# Computed mutational analysis of an antibody Fv against the small ribosomal subunit protein bS16

The target was the bacterial small ribosomal subunit protein bS16.

Target sequence: MVVIRLRRTGSKKKPFYQIVVTEKRNARNGKFIEKVGFFDPILKNKKYFLNRDRILYWKKNGAKLSKRVEKILSF

Starting antibody Fv, with VH and VL each numbered sequentially from its first residue: VH: EVKLQESGGGLVQPGGSLKLSCATSGFTFSSYYMYWVRQTPEKRLEWVAYISPRGLNTYYPDTVKGRFTISRDNAKNTLYLQMSRLKSEDTAMYYCARESKQDALDYWGQGTTVTVSS VL: DIVLTQSPSSLSASLGDTITITCHASQNVVPFLSWYQQKPGNIPKLLIYKASNLHTGVPSRFSGSGSGTGFTLTISSLQPEDIATYYCQQDFFDESTFGGGTKLEIK

The predicted pose of the binder on its target:
């Protein structure tokens, strides 16, 4: 099953996340199909990017969004 | 005034099934993530399911995955939990709760008790 | 699976004291940590959302903070109605988890 979820790449004290399309069975911080954005949960100025065209493409093709990605997408 | 009221709890034997309901009022039910959270006899809180506003996405911990099904009827403002293959460790008070737009559970129902015992 | 470890598991304090309860997360969940109060015989009640924000109607003697994987709930000027069990919860990822609780008694 294909999912769109967060993948951590930041430091222990400063988490930073890629938003990635991956297989659900893959490790959360491992292999993925496509990077479709990023999210910094700490910055109050909404430090994020969404490739909305690619997210819509994968969603139309059956990808399931994680809860946090769903919430970011509604910004 | 936001109201959540659970019903459908009771005594069941191991391997049995039970369906819980949560009637809601006083808010736009279809705009909120909804949760089932249980409290064990040891007073531990455990998330058991949540569901997206339109009902398209459901989430479960491994402890209940494949046995429990969360659903919602947005026309009736009602949340459901279908429980199957019940085990003694499922004995708990079951709460329905609303997740606020600030990512916290701001309203809880009074709970309904499920007892799984031979 | 994110484990929240609360400390202490129980605490006895005097009226007027300031107390601190900690919640340690096995991964960074900043800022998506909340605190709940459950008085004896009652349902849980939201106190703090997003680590440090007071929920509406919660007295200002309650405060929350968080850094990295460590989060604290502070109750100043302890009152008799603060007798309760306190729980932390994270909701950053798909898996939502609760801490084990801290039972507060007033002697």
């Amino acid at each position: 099953m294909v999912v769109i979820r967060l993948r951590r790449t930041g430091s222990k004290k400063k988490p930073f996340y890629q938003i990635v399309v991956t297989e659900k069975r893959n490790a959360r911080n491992g292999k993925f199909i496509e990077k479709v954005g990023f999210f910094d949960p700490i910055l109050k100025n909404k430090k994020y990017f969404l490739n909305r065209d690619r997210i819509l493409y994968w969603k139309k093709n059956g990808a399931k969004l994680s809860k946090r990605v769903e919430k970011i997408l509604s910004f | 005034e936001v109201k959540l009221q659970e019903s459908g709890g009771g005594l069941v034997q191991p391997g049995g099934s039970l369906k819980l309901s949560c009637a809601t009022s006083g808010f736009t039910f279809s705009s909120y993530y909804m949760y089932w959270v249980r409290q064990t006899p040891e007073k531990r809180l455990e998330w058991v399911a949540y569901i997206s506003p339109r009902g398209l996405n459901t989430y479960y911990p491994d402890t209940v995955k494949g046995r429990f099904t969360i659903s919602r009827d947005n026309a009736k403002n009602t949340l459901y939990l279908q429980m199957s293959r019940l085990k003694s460790e499922d004995t708990a008070m079951y709460y329905c709760a609303r997740e606020s737009k600030q990512d916290a559970l701001d309203y809880w129902g009074q709970g309904t008790t499920v007892t799984v015992s031979s | 699976d994110i484990v929240l470890t609360q400390s202490p598991s129980s605490l006895s304090a005097s009226l007027g004291d300031t107390i601190t309860i900690t919640c340690h997360a096995s991964q960074n969940v900043v800022p998506f940590l909340s605190w709940y109060q459950q008085k004896p015989g009652n349902i849980p009640k939201l106190l703090i959302y997003k680590a440090s924000n007071l929920h509406t109607g919660v007295p200002s003697r309650f405060s929350g903070s968080g850094s990295g994987t460590g989060f604290t709930l502070t109750i100043s000027s302890l009152q008799p109605e603060d007798i309760a069990t306190y729980y932390c919860q994270q909701d950053f990822f798909d898996e939502s988890t609760f801490g084990g609780g801290t039972k507060l008694e007033i002697k």

All structures and all effects of mutation described here were computed from modelled interfaces; none was measured by experiment.

## 1. VL p.Val30Trp + p.Phe92Leu

The first candidate combined p.Val30Trp in CDR-L1 with p.Phe92Leu in CDR-L3, both in VL. It was far inferior to the starting design by the score, so the starting design remained the template. In that template, Val30 packed on target Ile42, while Phe92 packed on target Leu6, Tyr17, Phe39 and Arg68 and made a backbone hydrogen bond to Arg68. The candidate's own pose was too uncertain to show what replaced these contacts. Leucine is smaller than phenylalanine and lacks its aromatic ring, which may have weakened the packing at position 92, but the two mutations were not separated.

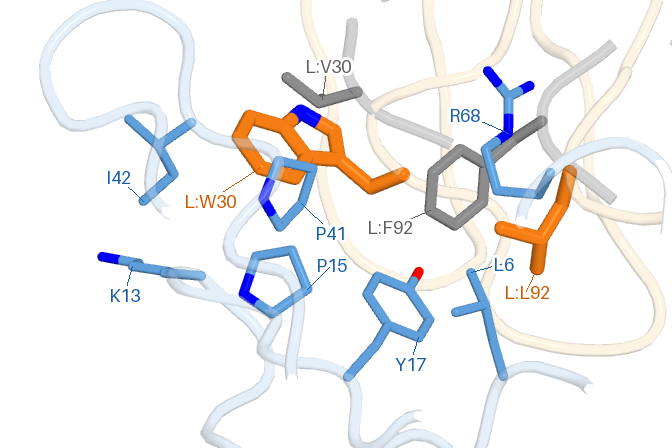
VL p.Val30Trp and p.Phe92Leu, with the old side chains in gray, the new ones in orange and target residues, including Leu6, Tyr17, Ile42 and Arg68, in blue. Only one of the repeated predictions is pictured each time, with dashes for its possible hydrogen bonds; the discussion ignores those that don't recur across predictions.

## 2. VH p.Tyr50Phe

This candidate carried a single CDR-H2 mutation, p.Tyr50Phe in VH. It was predicted to be neutral, and the template was retained. Tyr50 had packed on target Lys67, and Phe50 did the same. The change removed only a hydroxyl group, for which the template showed no hydrogen bond to the target; this probably explains the small effect. Elsewhere, VL Phe93 gained packing on target Leu6, while VL Asp94 lost its side-chain hydrogen bond to the backbone of target Lys67.

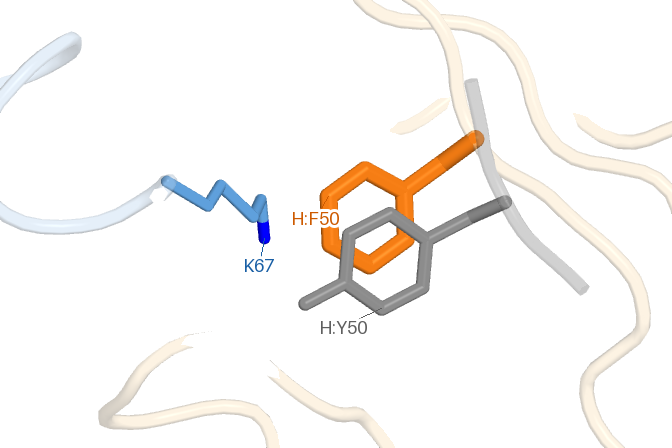
VH p.Tyr50Phe beside target Lys67.

## 3. VL p.Phe93Lys

In CDR-L3, p.Phe93Lys replaced an aromatic side chain of VL with a positively charged one. Computed binding went down sharply, and the template did not change. Phe93 had packed on target Tyr17. No dependable contacts could be assigned to Lys93, because the modelled complex was not well defined. A likely reason for the loss is charge: this part of the target is rich in arginine, with Arg28 close by, and a lysine would be repelled there.

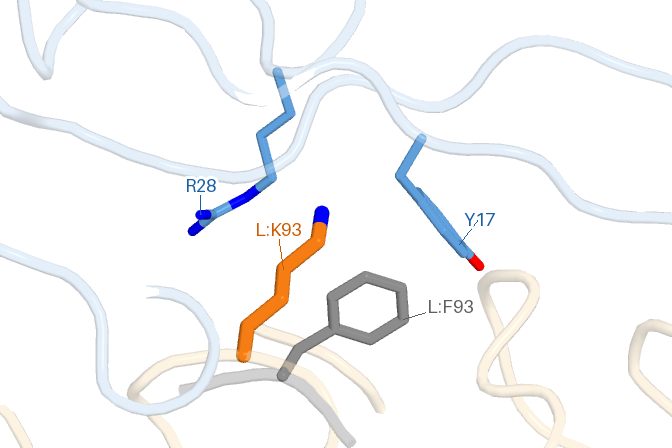
VL p.Phe93Lys, with target Tyr17 and Arg28.

## 4. VH p.Tyr50Phe + p.Asn57Leu + p.Glu99Ile and VL p.Asp91Leu

Four mutations were combined here: p.Tyr50Phe, p.Asn57Leu and p.Glu99Ile in VH, and p.Asp91Leu in VL. The candidate was predicted to destabilize the complex strongly, and the template stood. Before mutation, Asn57 packed on and hydrogen-bonded to target Glu70, Glu99 formed salt bridges with target Lys67 and Lys71, and VL Asp91 paired with Lys67 while its backbone bonded to Arg68. The new contacts could not be read with confidence. Three polar or charged side chains had become purely hydrophobic, which plausibly cost the interface its charge pairing. Tyr50Phe alone had been neutral, so the loss probably arose from the other three mutations, though not from any one that can be named.

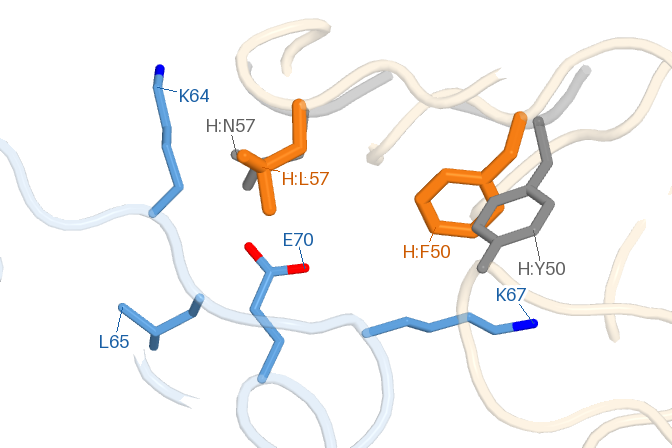
VH p.Tyr50Phe and p.Asn57Leu, laid onto the earlier design's pose, with target Lys64, Leu65, Lys67 and Glu70.

## 5. VL p.Asn28Lys

The CDR-L1 mutation p.Asn28Lys was tested alone in VL. The candidate underperformed the template in silico, by a clear but less drastic margin than the multiple mutants, and was not carried forward. Asn28 had packed on target Pro15 and made a side-chain hydrogen bond to the backbone of target Lys12. The position of Lys28 was not reliably predicted. With Arg8, Lys12 and Lys13 of the target nearby, an added positive charge was probably unwelcome.

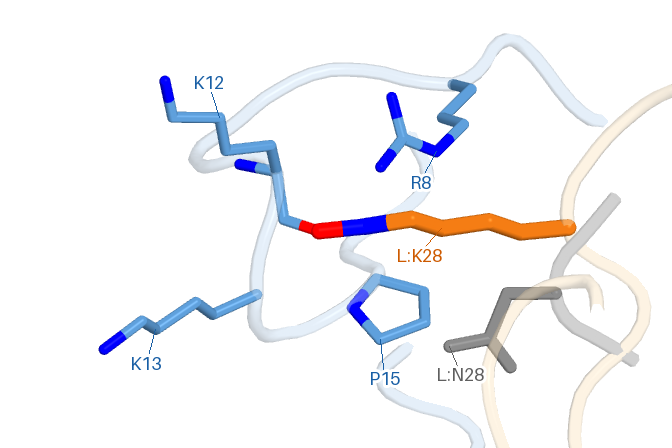
VL p.Asn28Lys, with target Arg8, Lys12, Lys13 and Pro15.

## 6. VH p.Tyr32Phe and VL p.Phe32Glu + p.Phe92Leu + p.Asp94Glu

This candidate joined VH p.Tyr32Phe to three VL mutations, p.Phe32Glu, p.Phe92Leu and p.Asp94Glu. It was far inferior by the score, leaving the template as it was. VH Tyr32 had no steady contact with the target. In VL, Phe32 packed on target Arg68, Phe92 filled the site around Leu6, Tyr17, Phe39 and Arg68, and Asp94 packed on Ser66 and hydrogen-bonded through its side chain to the backbone of Lys67. The mutant contacts remained unresolved. Losing two aromatic rings from VL is a plausible cause, but the contributions cannot be divided.

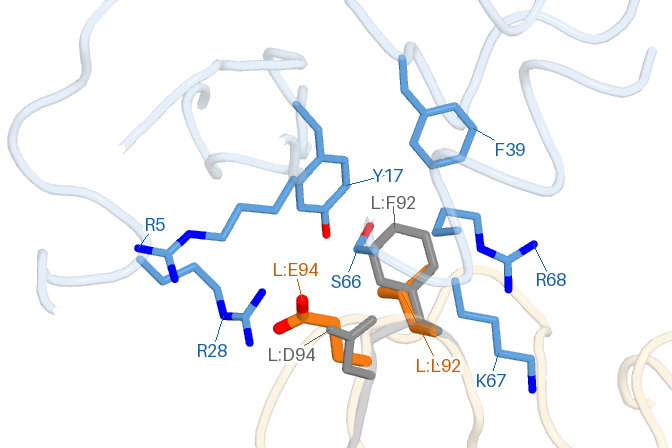
VL p.Phe92Leu and p.Asp94Glu, with target residues including Tyr17, Phe39, Ser66, Lys67 and Arg68.

## 7. VH p.Tyr33Trp + p.Leu56Asp + p.Glu99Asn and VL p.Phe93Glu

Here p.Tyr33Trp, p.Leu56Asp and p.Glu99Asn in VH accompanied p.Phe93Glu in VL. The candidate outperformed the template in silico and became the new template with all four mutations. Trp33 packed on target Lys67, Glu70 and Lys71, although the hydrogen bond of Tyr33 to Glu70 was lost. Asn99 kept only a hydrogen bond to Lys71 in place of two salt bridges, and position 56 had no steady target contact before or after.

The largest gain in contacts was in VL. Phe93 had packed on Tyr17; Glu93 packed on target Arg5, Leu6 and Ser66, made side-chain hydrogen bonds to Ser66 and the backbone of Leu6, and made a backbone hydrogen bond to Lys67. A negative charge suits this basic surface, which may have contributed, but the four effects were not isolated.

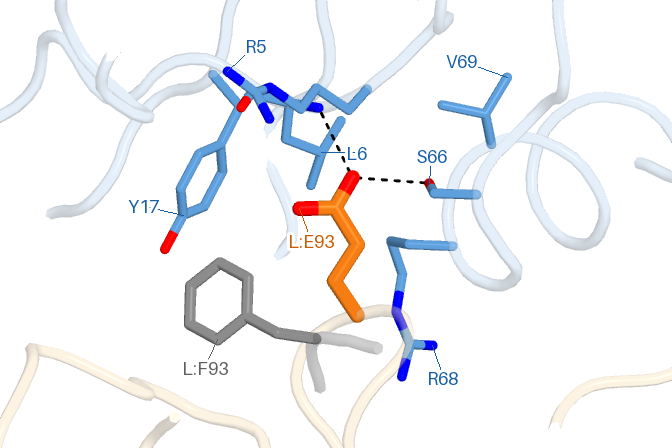
VL p.Phe93Glu, with target residues including Arg5, Leu6, Tyr17, Ser66 and Arg68.

## 8. VH p.Asn57Asp and VL p.Pro31Arg

The next candidate paired VH p.Asn57Asp with VL p.Pro31Arg. It was predicted to be strongly deleterious, and the template from the previous section was kept. Asn57 had packed on and hydrogen-bonded to target Glu70, and Pro31 had packed on target Pro41. Neither replacement could be placed dependably. Asp57 would bring a negative charge towards Glu70, a probable source of repulsion, but Pro31Arg may have contributed as well.

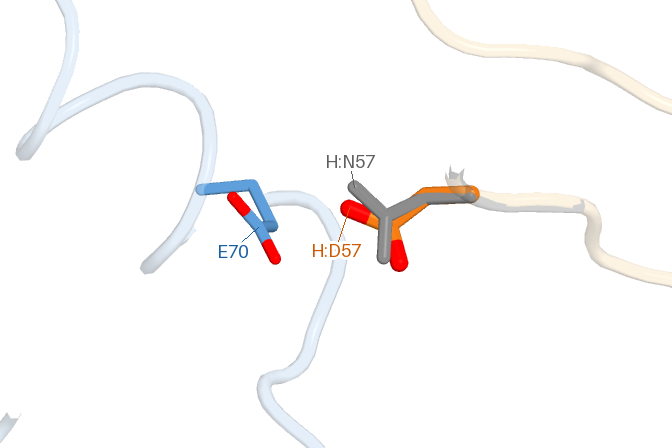
VH p.Asn57Asp, laid onto the earlier design's pose, with target Glu70.

## 9. VH p.Ser52Lys

A single CDR-H2 mutation, p.Ser52Lys, was introduced into VH. Computed binding went up, and Lys52 was carried forward in the new template. Ser52 had made no steady contact with the target. Lys52 packed on target Glu70 and formed a salt bridge with it, which probably outweighed the proximity of its like charge to target Lys59. The backbone hydrogen bond from VL Glu93 to Lys67 was lost in the same model.

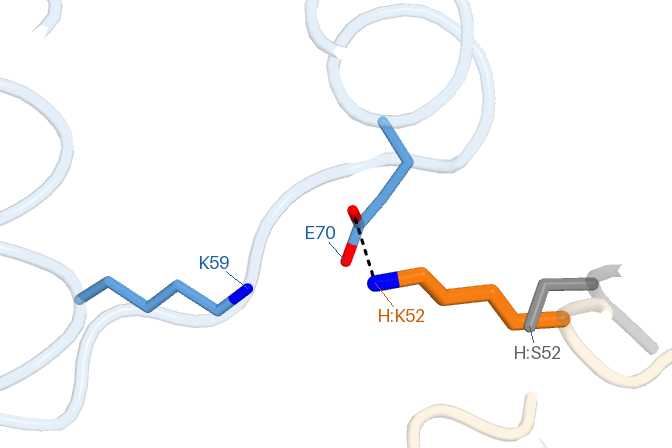
VH p.Ser52Lys, with target Lys59 and Glu70.

## 10. VH p.Asn99Tyr and VL p.Phe92Tyr

VH p.Asn99Tyr and VL p.Phe92Tyr were tested together. Despite a well-populated interface, the candidate was far inferior by the score, and the template was unchanged. Asn99 had hydrogen-bonded to target Lys71; Tyr99 packed on Lys71 and hydrogen-bonded to Lys67 and Arg68. Tyr92 preserved the packing of Phe92 on Leu6, Tyr17 and Arg28, along with the backbone hydrogen bond to Arg68. VL Glu93 lost its packing on Arg5 and Ser66, but the contacts as a whole do not account for so large a decline.

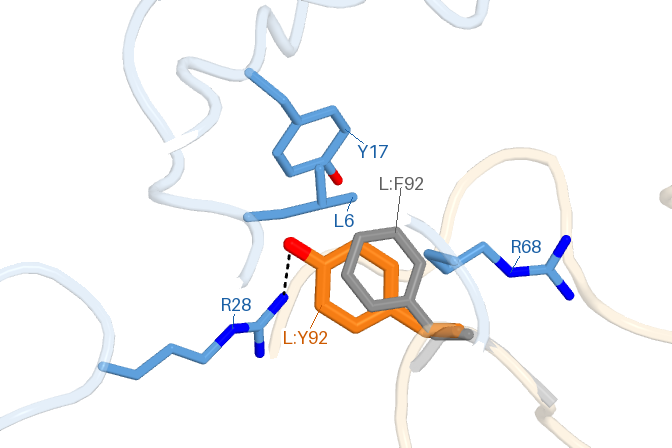
VL p.Phe92Tyr, with target Leu6, Tyr17, Arg28 and Arg68.

## 11. VH p.Asp103Asn and VL p.Phe32Gln

This candidate contained VH p.Asp103Asn in CDR-H3 and VL p.Phe32Gln in CDR-L1. The pair was predicted to destabilize the complex severely, so neither mutation was retained. Asp103 had formed salt bridges with target Arg68 and Lys71, and Phe32 had packed on Arg68. The replacement contacts could not be determined. Asparagine is neutral and glutamine is not aromatic, so both a charge pair and ring packing were probably lost, in proportions that remain unknown.

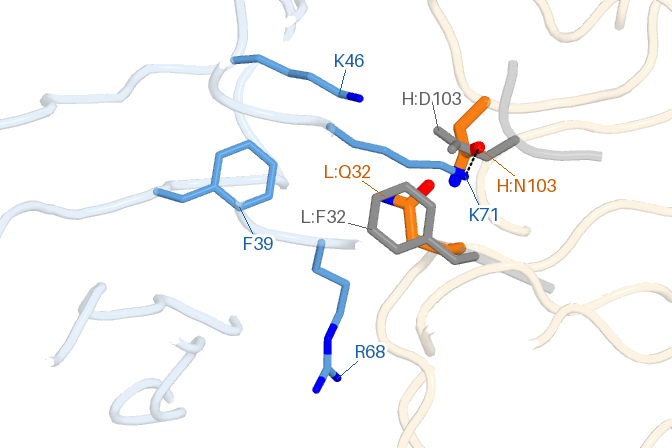
VH p.Asp103Asn and VL p.Phe32Gln, with target Phe39, Lys46, Arg68 and Lys71.

## 12. VL p.Glu95Asp

The CDR-L3 mutation p.Glu95Asp shortened an acidic side chain of VL. Its predicted effect was neutral, and the template kept Glu95. In the starting design this residue had paired with target Arg28, but in the current template it had no steady target contact, and Asp95 had none either. A conservative change at a position without contacts would be expected to matter little.

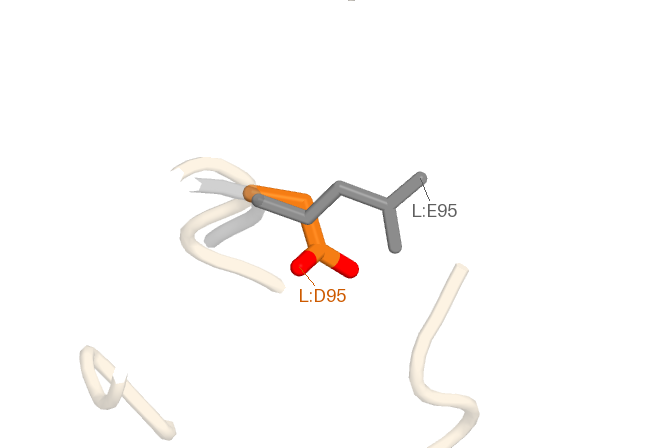
VL p.Glu95Asp, with no target residue close enough to be drawn.

## 13. VH p.Lys52Arg + p.Tyr59Thr + p.Asp103Ser and VL p.Glu93Pro

Three VH mutations, p.Lys52Arg, p.Tyr59Thr and p.Asp103Ser, were combined with VL p.Glu93Pro. The candidate greatly underperformed the template, which was retained. Lys52 had paired with target Glu70, Asp103 with Arg68 and Lys71, and Tyr59 had packed on Lys64 and Ser66 while its side chain bonded to the backbone of Leu65. Glu93 had contacted Arg5, Leu6 and Ser66. No trustworthy view of the new contacts was available. The removal of two acidic side chains facing a basic surface may explain much of the loss, but the combination does not prove it.

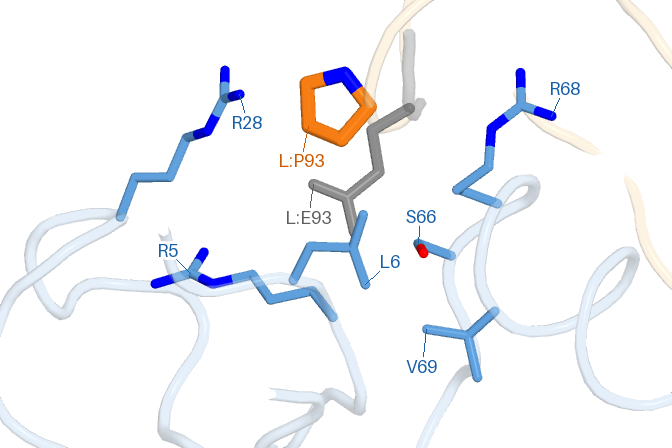
VL p.Glu93Pro, laid onto the earlier design's pose, with target residues including Arg5, Leu6, Arg28, Ser66 and Arg68.

## 14. VH p.Tyr50Val + p.Tyr59Trp

Two CDR-H2 tyrosines of VH were replaced, through p.Tyr50Val and p.Tyr59Trp. The score was essentially unaltered, and the template stayed in place. Val50 still packed on target Lys67. Trp59 packed on Ser66, Lys67 and Glu70, but the packing on Lys64 and the side-chain bond to the backbone of Leu65 disappeared. Other contacts were also exchanged: VH Asn99 lost its hydrogen bond to Lys71, while VL Asp91 gained a salt bridge with that residue. These gains and losses may have offset one another.

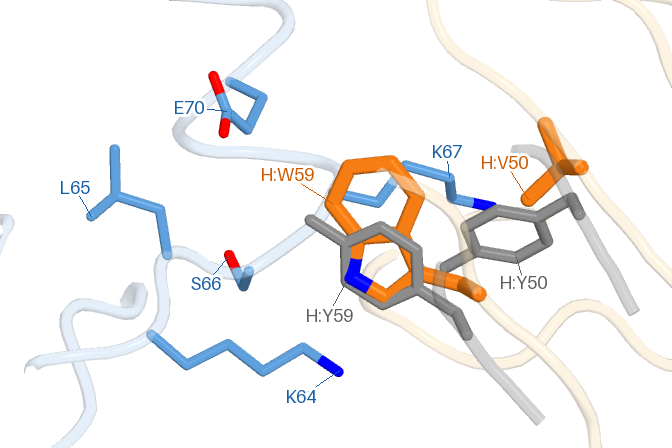
VH p.Tyr50Val and p.Tyr59Trp, with target Lys64, Leu65, Ser66, Lys67 and Glu70.

## 15. VH p.Lys52Phe and VL p.Phe32Glu

VH p.Lys52Phe was combined with VL p.Phe32Glu. Computed binding fell steeply, and the template was again preserved. Lys52 had packed on and paired with target Glu70, whereas VL Phe32 had packed on Arg68. The mutant interface was too poorly defined to interpret. Phenylalanine cannot form the salt bridge of Lys52, and glutamate cannot supply the ring of Phe32; either loss, or both, may have been responsible.

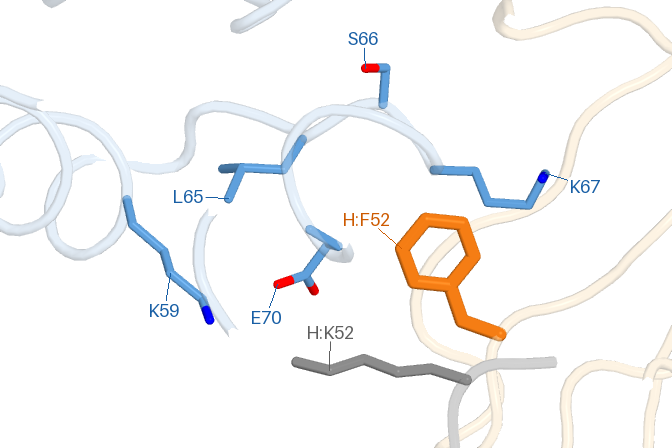
VH p.Lys52Phe, with target Lys59, Leu65, Ser66, Lys67 and Glu70.

## 16. VH p.Arg54Ser + p.Tyr59Asn

The last candidate carried p.Arg54Ser and p.Tyr59Asn, both in CDR-H2 of VH. It was superior to the template by the score, and both mutations were accepted. Position 54 had no steady target contact in either form. Tyr59 had packed on target Lys64 and Ser66 and bonded through its side chain to the backbone of Leu65; Asn59 retained only a marginal contact with Lys64. VL Glu93 gained a salt bridge with Arg28, but VH Tyr35 lost its hydrogen bond to Lys67, and some VL packing was also lost. The contacts do not clearly explain the improvement, nor can it be assigned to either mutation.

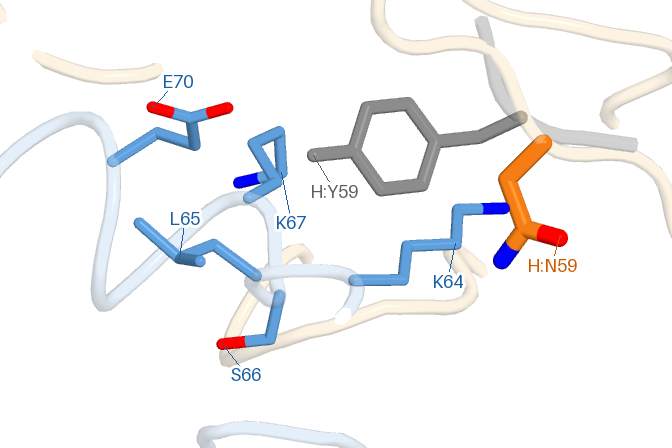
VH p.Tyr59Asn, with target Lys64, Leu65, Ser66, Lys67 and Glu70.

## The best design

The best design overall was this last candidate, which was predicted to be far superior to the starting Fv. It combined VH Trp33, Lys52, Ser54, Asp56, Asn59 and Asn99 with VL Glu93. Confidence in its modelled interface was moderate.

Final Fv, VH and VL: VH: EVKLQESGGGLVQPGGSLKLSCATSGFTFSSYWMYWVRQTPEKRLEWVAYIKPSGDNTNYPDTVKGRFTISRDNAKNTLYLQMSRLKSEDTAMYYCARNSKQDALDYWGQGTTVTVSS VL: DIVLTQSPSSLSASLGDTITITCHASQNVVPFLSWYQQKPGNIPKLLIYKASNLHTGVPSRFSGSGSGTGFTLTISSLQPEDIATYYCQQDFEDESTFGGGTKLEIK

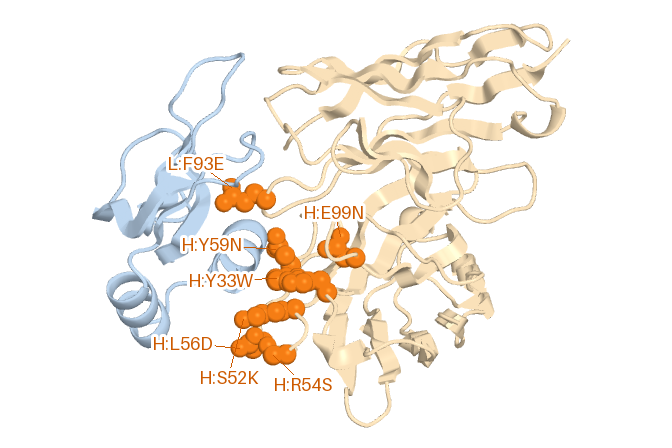
The whole final complex, with the target in pale blue, the binder in pale orange and the side chains that differ from the starting design as orange spheres.

## What this target favors in a binder

The predictions favored a binder that answers the target's basic surface with well-placed acidic groups. VL position 93 gave the clearest contrast: lysine alone was strongly deleterious, whereas glutamate, within a successful combination, contacted Arg5, Leu6 and Ser66 and later Arg28. VH Asp103, paired with Arg68 and Lys71, was also best kept, since both combinations that neutralized it failed. Added positive charge was unfavorable at VL position 28, where asparagine was preferred.

Glu70 was the acidic exception. Lysine at VH position 52 was beneficial on its own, and asparagine at VH position 57 was retained; leucine and aspartate there appeared only in failed combinations.

The predictions also favored aromatic rings at VL positions 32 and 92. Every candidate replacing Phe32 with a polar or acidic residue failed, as did both with leucine at position 92, although always alongside other mutations. Tyrosine at position 92 remains unresolved, because its contacts were preserved in a failed pair.

Other positions were more tolerant. VH position 50 accepted phenylalanine alone and valine in a neutral pair, and VL position 95 accepted aspartate. Tyrosine was not essential at VH position 59, where asparagine belonged to the best design. At VH position 99, asparagine was part of a successful combination, while isoleucine and tyrosine occurred only in failed ones. The predictions therefore favor preserving the VL aromatic rings and the matched charges, and avoiding lysine against the basic surface or an acid beside Glu70.